Student: The target is the anti-sigma factor antagonist from a Planctomycetota bacterium.

Target sequence: MSDAGYLVARSERSVYVRAQGMANMVNAPTLDAFLVAQLEAGLDLACVDLSECTGMDSTFMGTLVGFQHRMSAIGGRFLIVNPSKGNAKLLDMLGVSEVVPVLVGHVVPDLDFLRLEAGALMSPLERALLMKRAHESLVNLSEVNREKFAPFLSALEADVQRRVAQRDERDGKDDRKS

Starting minibinder sequence: MSRRRRSAAADGKFTEEDKAYIRFSIRLYLESSGGNKELTLQFAAEYIRAFYILISGEEKSEASDDEKSFLEEIRREL

Modelled complex:
Amino acid sequence: MSDAGYLVARSERSVYVRAQGMANMVNAPTLDAFLVAQLEAGLDLACVDLSECTGMDSTFMGTLVGFQHRMSAIGGRFLIVNPSKGNAKLLDMLGVSEVVPVLVGHVVPDLDFLRLEAGALMSPLERALLMKRAHESLVNLSEVNREKFAPFLSALEADVQRRVAQRDERDGKDDRKS
Amino acid sequence: MSRRRRSAAADGKFTEEDKAYIRFSIRLYLESSGGNKELTLQFAAEYIRAFYILISGEEKSEASDDEKSFLEEIRREL
């Protein structure tokens, strides 16, 4: 009965996220959409607080690496703060802490946090594409990651291709003119 | 915000791709926990549950046969 999800707050051009419970493929899309929207509205700083995060999967961590690349491209800063020892080890094992600053004992501003509402359910194809992007981000961090994720990424690529073909048949059937 | 539900369709079962990803995630957790099988099984049960709800659109208090079967596979593999 965890209330897995995200509390969020924005102060000027800074965004703060507190992950609660497991942060994983189920809820990472909701966070990703939120962060991208904040970046498009203009963002100097994003901070993800893991102090209440009980576990992470690779899709969540790859989503964070992908967002780091977006923030870096616009000269913004992205921080991960206050992970548990176990979560810090996960971040280190996957090389995330080599590209995203990880701070312990960081004080997050006392803001009016709101719970981030889950968006519309992603289609299976949209989820597979997000998972593929997240794992490509992780693979590009190191050869160790490339070896670690190779079988999964290969299977994921095949799944994406299958789902694209299925969608095209459904959506493109009777494609006369628009 | 509406949540799409897919009842009893064949898509309500774990695909081999789903299982492969879930197994990978569980083994990564096992490594990070220093080989702690009991904590890893707790993580696995929660993760399998969340994943099943995502793919099926069903949120029942009792675990489905698909969830129970897959968790038992994981228990034997650890």
């Amino acid at each position: 009965m965890s209330d897995a999800g995200y509390l969020v707050a924005r102060s000027e051009r800074s965004v703060y996220v507190r992950a609660q419970g497991m942060a994983n493929m189920v809820n990472a899309p909701t966070l990703d959409a939120f962060l991208v929207a904040q970046l498009e509205a203009g963002l100097d700083l994003a901070c993800v607080d893991l102090s209440e995060c009980t576990g992470m999967d690779s899709t969540f961590m790859g989503t964070l690496v992908g967002f780091q690349h977006r923030m870096s491209a616009i000269g913004g800063r992205f921080l991960i703060v206050n992970p548990s020892k176990g979560n810090a080890k996960l971040l280190d094992m996957l090389g995330v802490s080599e590209v995203v600053p990880v701070l312990v004992g960081h004080v997050v501003p006392d803001l009016d946090f709101l719970r981030l509402e889950a968006g519309a359910l992603m289609s299976p194809l949209e989820r597979a594409l997000l998972m593929k992007r997240a794992h490509e981000s992780l693979v590009n961090l190191s050869e160790v990651n490339r070896e670690k994720f190779a079988p999964f990424l290969s299977a994921l690529e095949a799944d994406v291709q299958r789902r694209v073909a299925q969608r095209d048949e459904r959506d493109g059937k009777d494609d006369r003119k628009s | 915000m509406s949540r799409r539900r897919r009842s009893a369709a064949a898509d309500g079962k774990f695909t081999e791709e789903d299982k492969a990803y879930i197994r990978f995630s569980i083994r990564l957790y096992l490594e990070s926990s220093g080989g702690n099988k009991e904590l890893t099984l707790q993580f696995a049960a929660e993760y399998i549950r969340a994943f099943y709800i995502l793919i099926s659109g069903e949120e029942k208090s009792e675990a489905s046969d698909d969830e129970k079967s897959f968790l038992e596979e994981i228990r034997r593999e650890l």

Tutor: Every structure here is computed, and every outcome comes from comparing predicted interfaces, with nothing measured.

Student: Does the candidate with the binder replacement Y21E outperform the starting design at binding?

Tutor: No, they are predicted to perform alike, so Y21 stays. The tyrosine lies against the target's M25, M131, H135 and F152 and hydrogen-bonds to D57 and T59. Glutamate loses M25 and brings a negative charge near D57, but it still touches M131 and F152 and hydrogen-bonds to S58, T59 and H135. These bonds, with new contacts along the binder's first helix, may offset the loss of the ring.

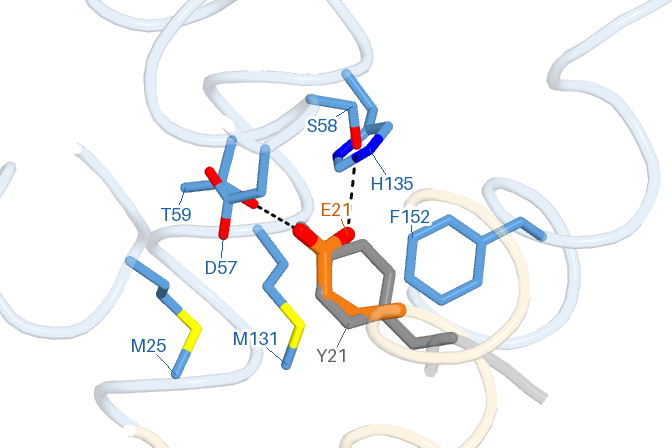
Y21E, with the old side chain gray, the new one orange and target residues, including D57, S58, T59 and H135, blue. Each close-up shows one of several predicted models, with close polar atoms joined by dashes; the description keeps to bonds found in a majority of the models.

Student: Does F43K make the binder stick better to the target?

Tutor: No, predicted binding stays roughly where it was, and F43 remains. On the binder's second helix, a nonpolar contact with the target's M22 gives way to a hydrogen bond from lysine to the backbone of target T54, apparently an even trade.

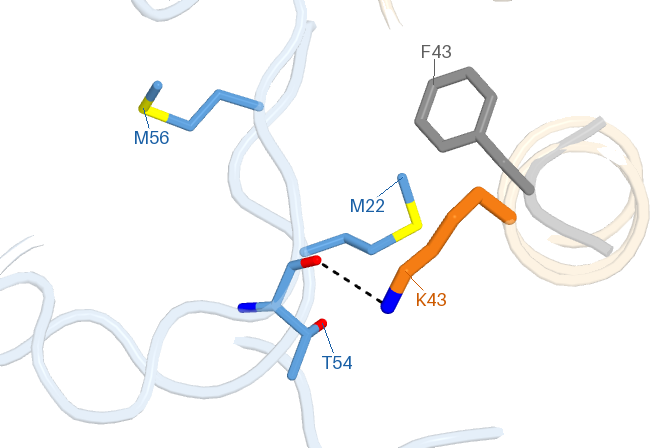
F43K beside target residues M22, T54 and M56.

Student: Briefly: Y21F with Y47W, and binding?

Tutor: The pair greatly impairs predicted binding and is dropped. Both binder tyrosines hydrogen-bond to the target's D57, and neither new ring has a hydroxyl. That may matter, but the candidate cannot be placed reliably on the target, so neither replacement can be singled out.

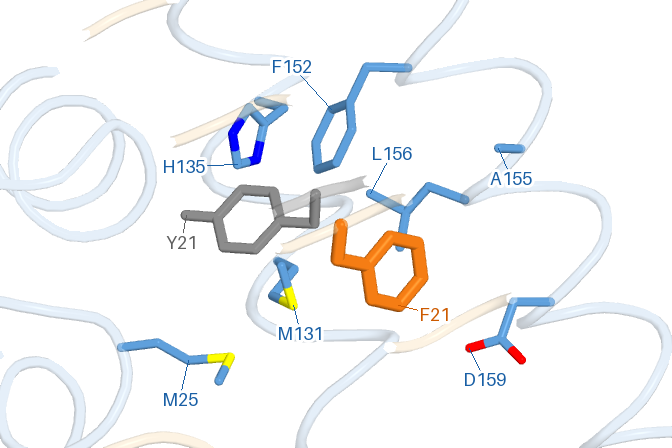
Y21F among target residues M25, M131, H135 and F152.

Student: Does the candidate with Y21V and S32D outperform the starting design?

Tutor: No, it is predicted to underperform by a wide margin. Valine lacks the tyrosine's reach and hydroxyl, while aspartate puts a charge where the binder's serine meets the target's nonpolar L90. Either could hurt, but the modelled arrangement is too uncertain to say.

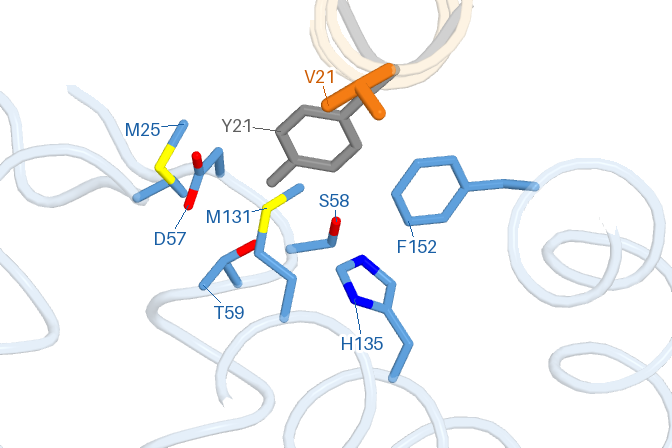
Y21V, overlaid on the earlier design's pose, near target residues D57, T59 and F152.

Student: Would A20L help the binder hold the target?

Tutor: Yes, it improves predicted binding, making this the best design so far. Alanine at this first-helix position makes no consistent contact, whereas leucine just reaches the target's A155. Extra nonpolar surface may help, though so light a touch hardly explains the gain.

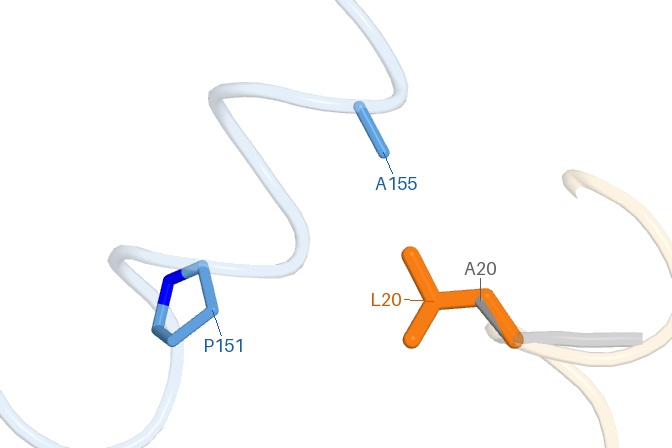
A20L beside target residues P151 and A155.

Student: In short, what does L28M do to binding?

Tutor: It impairs it severely in the prediction, so L28 stays. This binder leucine nestles against a hydrophobic patch formed by the target's L90, M93 and L94. Methionine keeps L90 and L94 but loses M93, suggesting that the flexible, unbranched chain fits less well in this design's setting.

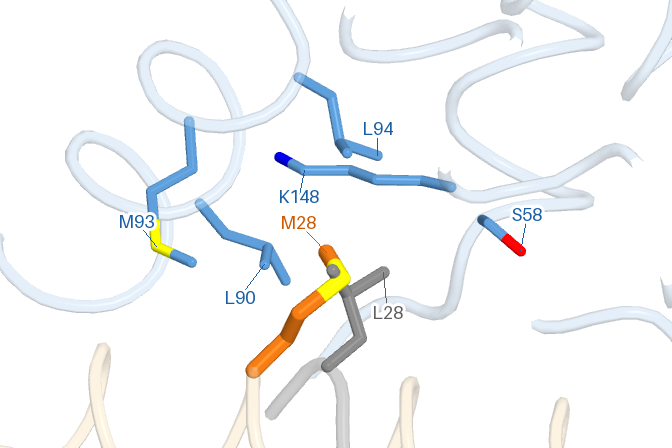
L28M facing target residues L90, M93 and L94.

Student: Does the F51L candidate outperform the best design so far?

Tutor: No, it is predicted to underperform, and F51 is kept. Leucine still touches the target's M25, as phenylalanine does, but the binder's nearby L54 loses its own contact with M25. The larger ring may support the packing of the second helix against this target loop.

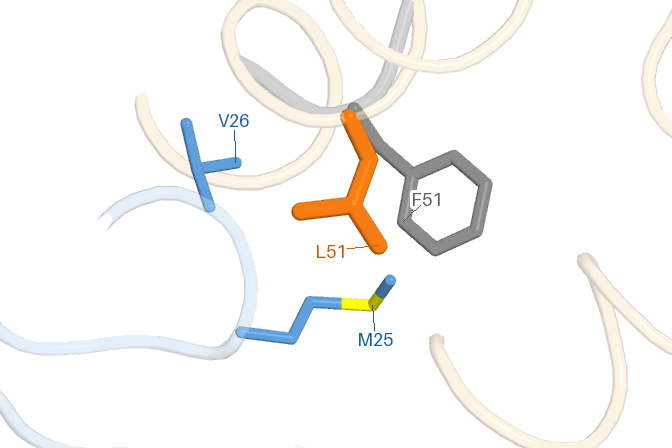
F51L next to target residues M25 and V26.

Student: In your view, does Y47Q make the binder stick better?

Tutor: No, it makes predicted binding much worse and is set aside. The binder's Y47 rests on the target's M22, N24 and D57 and hydrogen-bonds to D57. Glutamine hydrogen-bonds to N24 and D57, but keeps close packing only with M22, and binder F24 also loses target K148. Hydrogen bonds alone seem a poor substitute for the broad ring here.

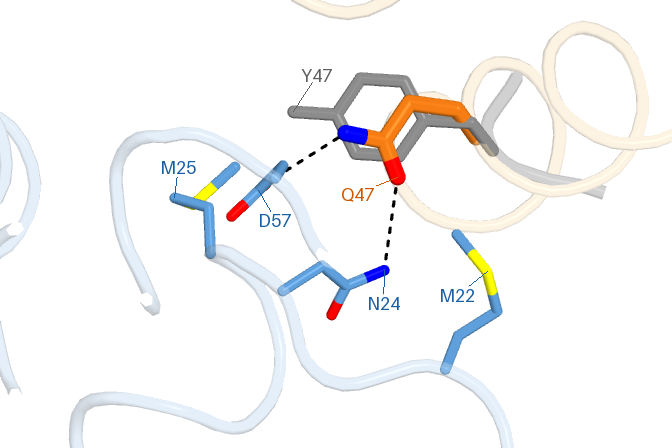
Y47Q with target residues M22, N24 and D57.

Student: Briefly: E17A with F24L, and binding?

Tutor: Together they improve predicted binding and join L20 in the best design so far. Binder position 17 trades a salt bridge with the target's R162 for a nonpolar contact with A155. Leucine at 24 meets target K148 and F149 just as phenylalanine does, while binder E46 leaves target M22. Smaller side chains may let the first helix settle more comfortably, but the credit cannot be divided.

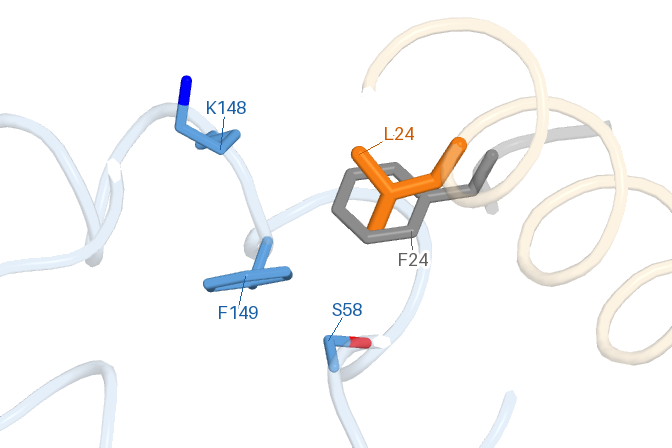
F24L near target residues S58, K148 and F149.

Student: Does the candidate with Y21R and Y47L outperform that design?

Tutor: No, it is predicted to fall far behind and is discarded. Arginine brings a charge to a site bordered by the target's M131 and F152, and leucine cannot reproduce the hydrogen bond from binder Y47 to target D57. With no trustworthy structure for the complex, these are only possible causes.

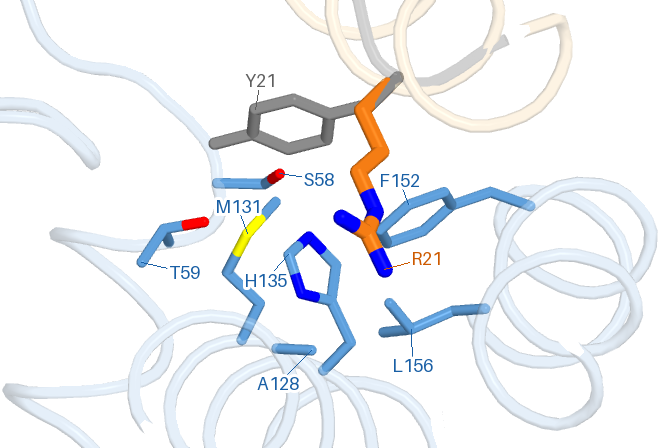
Y21R, overlaid on the earlier design's pose, among target residues T59, M131, H135 and F152.

Student: Do L20A and L24F together make the binder stick better?

Tutor: No, predicted binding gets worse, so both leucines stay. In the best design so far, binder L20 leans on the target's F152, a contact alanine loses. Either residue at 24 touches target K148 and F149. That points toward position 20, in line with the earlier A20L result, although the backbone hydrogen bond between binder E31 and target K89 also disappears.

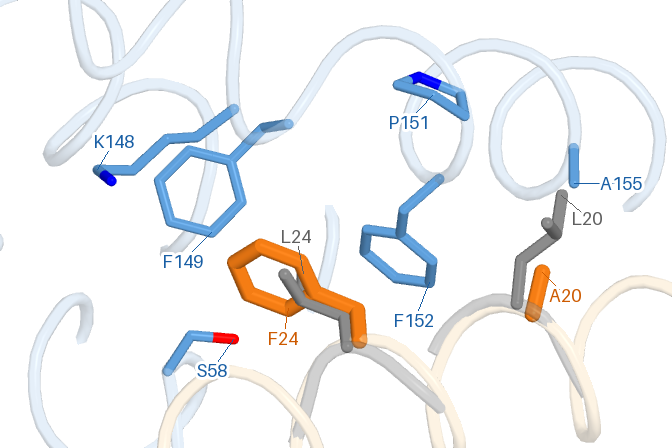
L24F and L20A alongside target residues K148, F149, F152 and A155.

Student: And the effect of E31K on binding?

Tutor: Essentially none is predicted, and E31 remains. Both residues touch the target's M93 and make a backbone hydrogen bond with K89, neither of which requires a particular charge. Lysine does come near the target's positive K148, at no evident cost.

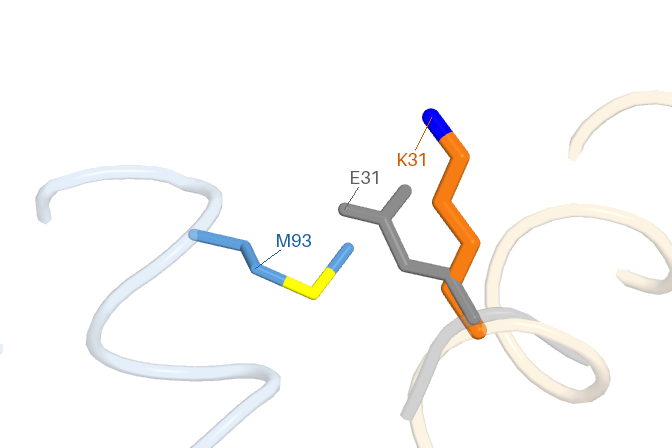
E31K beside target residue M93.

Student: Does the candidate with S32A and F43V outperform the best design so far?

Tutor: No, they perform alike in the prediction, so neither replacement is adopted. Alanine at 32 keeps the target's L90 and adds K89, while valine at 43 loses target M22. The binder shifts, and its E31 gives up the backbone bond to K89. The gains and losses may cancel.

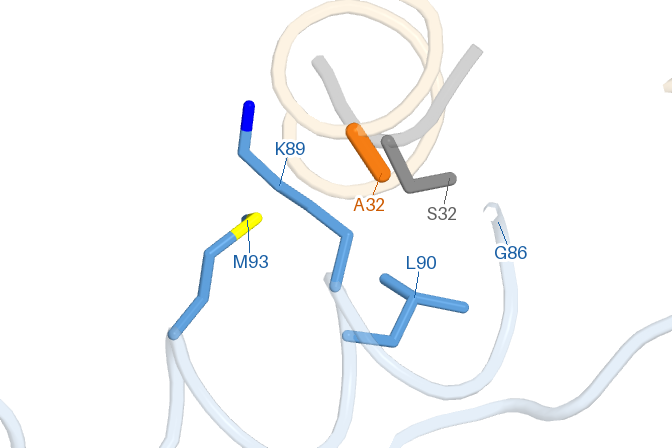
S32A near target residues G86, K89 and L90.

Student: Would Y47R with L54G give a better grip on the target?

Tutor: No, the modelled grip is worse, and both are dropped. Arginine only grazes the target's N24, losing the tyrosine's packing and hydrogen bond at D57. Glycine makes a backbone hydrogen bond with target R127, but has no side chain to cover M25, V26 and R127 as leucine does. Thinner packing along the second helix is a plausible cause, with each replacement's share unknown.

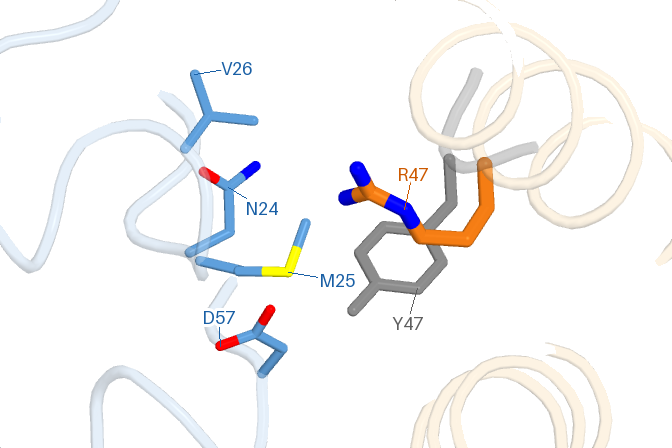
Y47R with target residues N24, M25, V26 and D57.

Student: Briefly: Y21P with F43H, and binding?

Tutor: No real effect is predicted, so the best design so far stands. Proline keeps the target's M131 and F152 but loses the tyrosine's hydrogen bonds, and histidine only brushes target M22 and M56. The binder repositions, with its L20 gaining target A155 and its L24 trading K148 for H135 and F152, which may compensate.

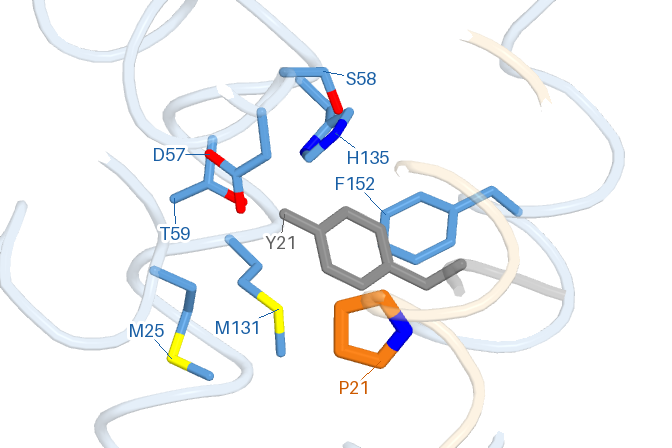
Y21P among target residues D57, T59, M131 and F152.

Student: Does the candidate with A17P and Y21N outperform the best design so far?

Tutor: No, their predicted binding is similar, and the pair is not kept. Position 17 moves from the target's A155 to L156 and D159. Asparagine retains target M131, F152 and a hydrogen bond to T59, but loses M25, H135 and D57. As the binder shifts, its D18 forms a salt bridge with target R127, perhaps making up some of the difference.

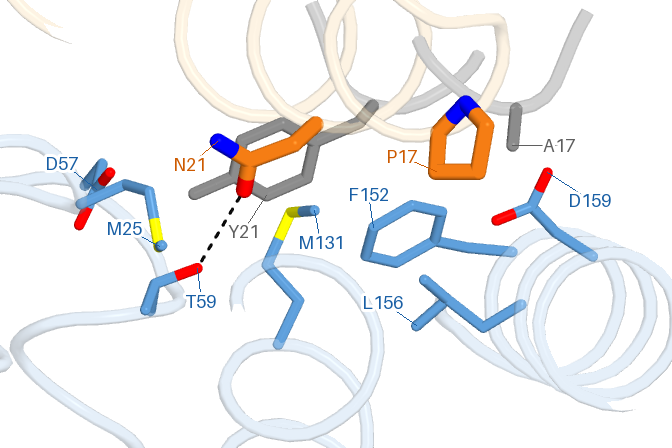
Y21N and A17P with target residues T59, F152, L156 and D159.

Student: Does Y21N with L28M make the binder stick better?

Tutor: Yes, the pair improves predicted binding and gives a new best design so far. The binder sits differently, with asparagine hydrogen-bonding to the target's S58, in place of the tyrosine's bonds to D57 and T59, and still touching F152. Where leucine at 28 meets target L94 and K148, methionine reaches S58, M93 and L94. Binder S25 also settles against target D57.

Since L28M alone does so poorly earlier, the smaller residue at 21 may allow a position that suits methionine. However, that earlier candidate also lacks A17 and L24, so the link is only an inference.

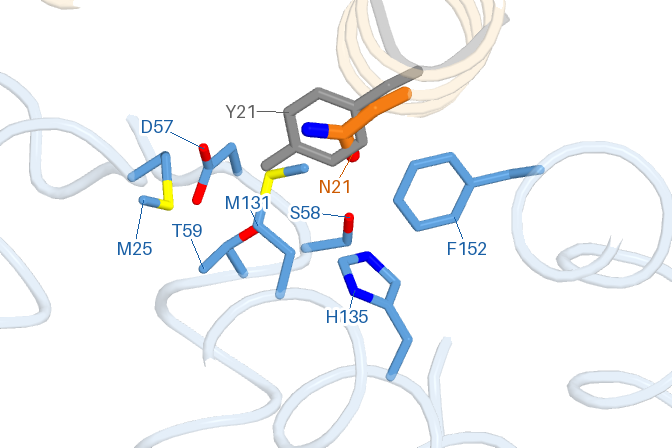
Y21N near target residues D57, S58, T59 and F152.

Student: In short, what do E46M and F51Y do to binding?

Tutor: They sharply impair it in the prediction, and neither is kept. Binder E46 lies against the target's M22, and binder F51 against M25. Methionine removes a charge and tyrosine adds a hydroxyl at a nonpolar contact, but no dependable binding arrangement emerges to explain the loss.

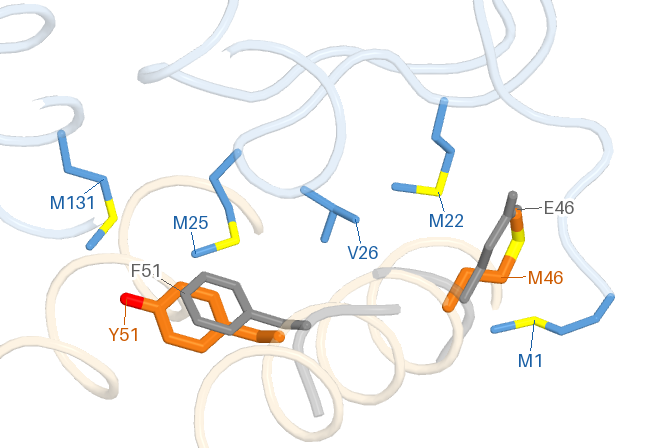
F51Y and E46M with target residues M22, M25, V26 and M131.

Student: Which design is best overall?

Tutor: The one carrying E17A, A20L, Y21N, F24L and L28M. It is predicted to bind far better than the start, and its interface is modelled with confidence.

Its sequence is: MSRRRRSAAADGKFTEADKLNIRLSIRMYLESSGGNKELTLQFAAEYIRAFYILISGEEKSEASDDEKSFLEEIRREL

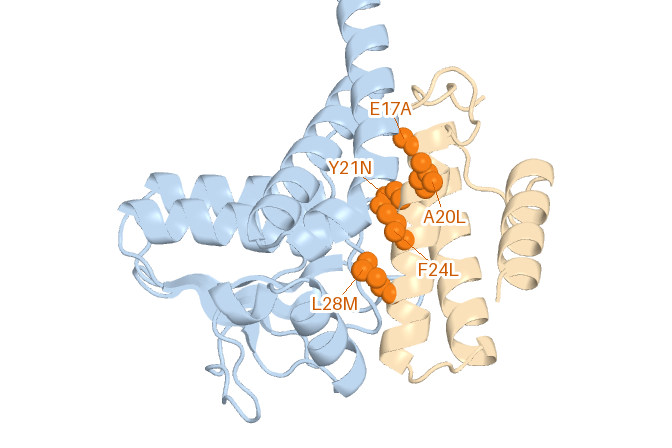
The whole final complex, with the target pale blue, the binder pale orange and side chains that differ from the start as orange spheres.

Student: What does this target want from a binder?

Tutor: On the binder's first helix, the predictions favor nonpolar side chains against the target's F149, F152, A155 and L156: leucine at 20, and alanine at 17 together with leucine at 24. Position 21 need not be aromatic. Asparagine there, bonded to target S58, is favored in combination with methionine at 28, which covers target M93 and L94. That methionine depends on its setting and is best not introduced alone.

On the second helix, they favor tyrosine at 47, whose ring lies over the target's M22, N24 and D57 while its hydroxyl bonds to D57. Every candidate that replaces it fares worse. Phenylalanine at 51 suits target M25, and leucine at 54 probably helps cover M25 and V26. Binder positions 31 and 43 are more forgiving.

The predictions argue against removing the rings at 47 and 51, and against the pairs Y21V with S32D and E46M with F51Y, although the individual parts of those pairs remain unresolved.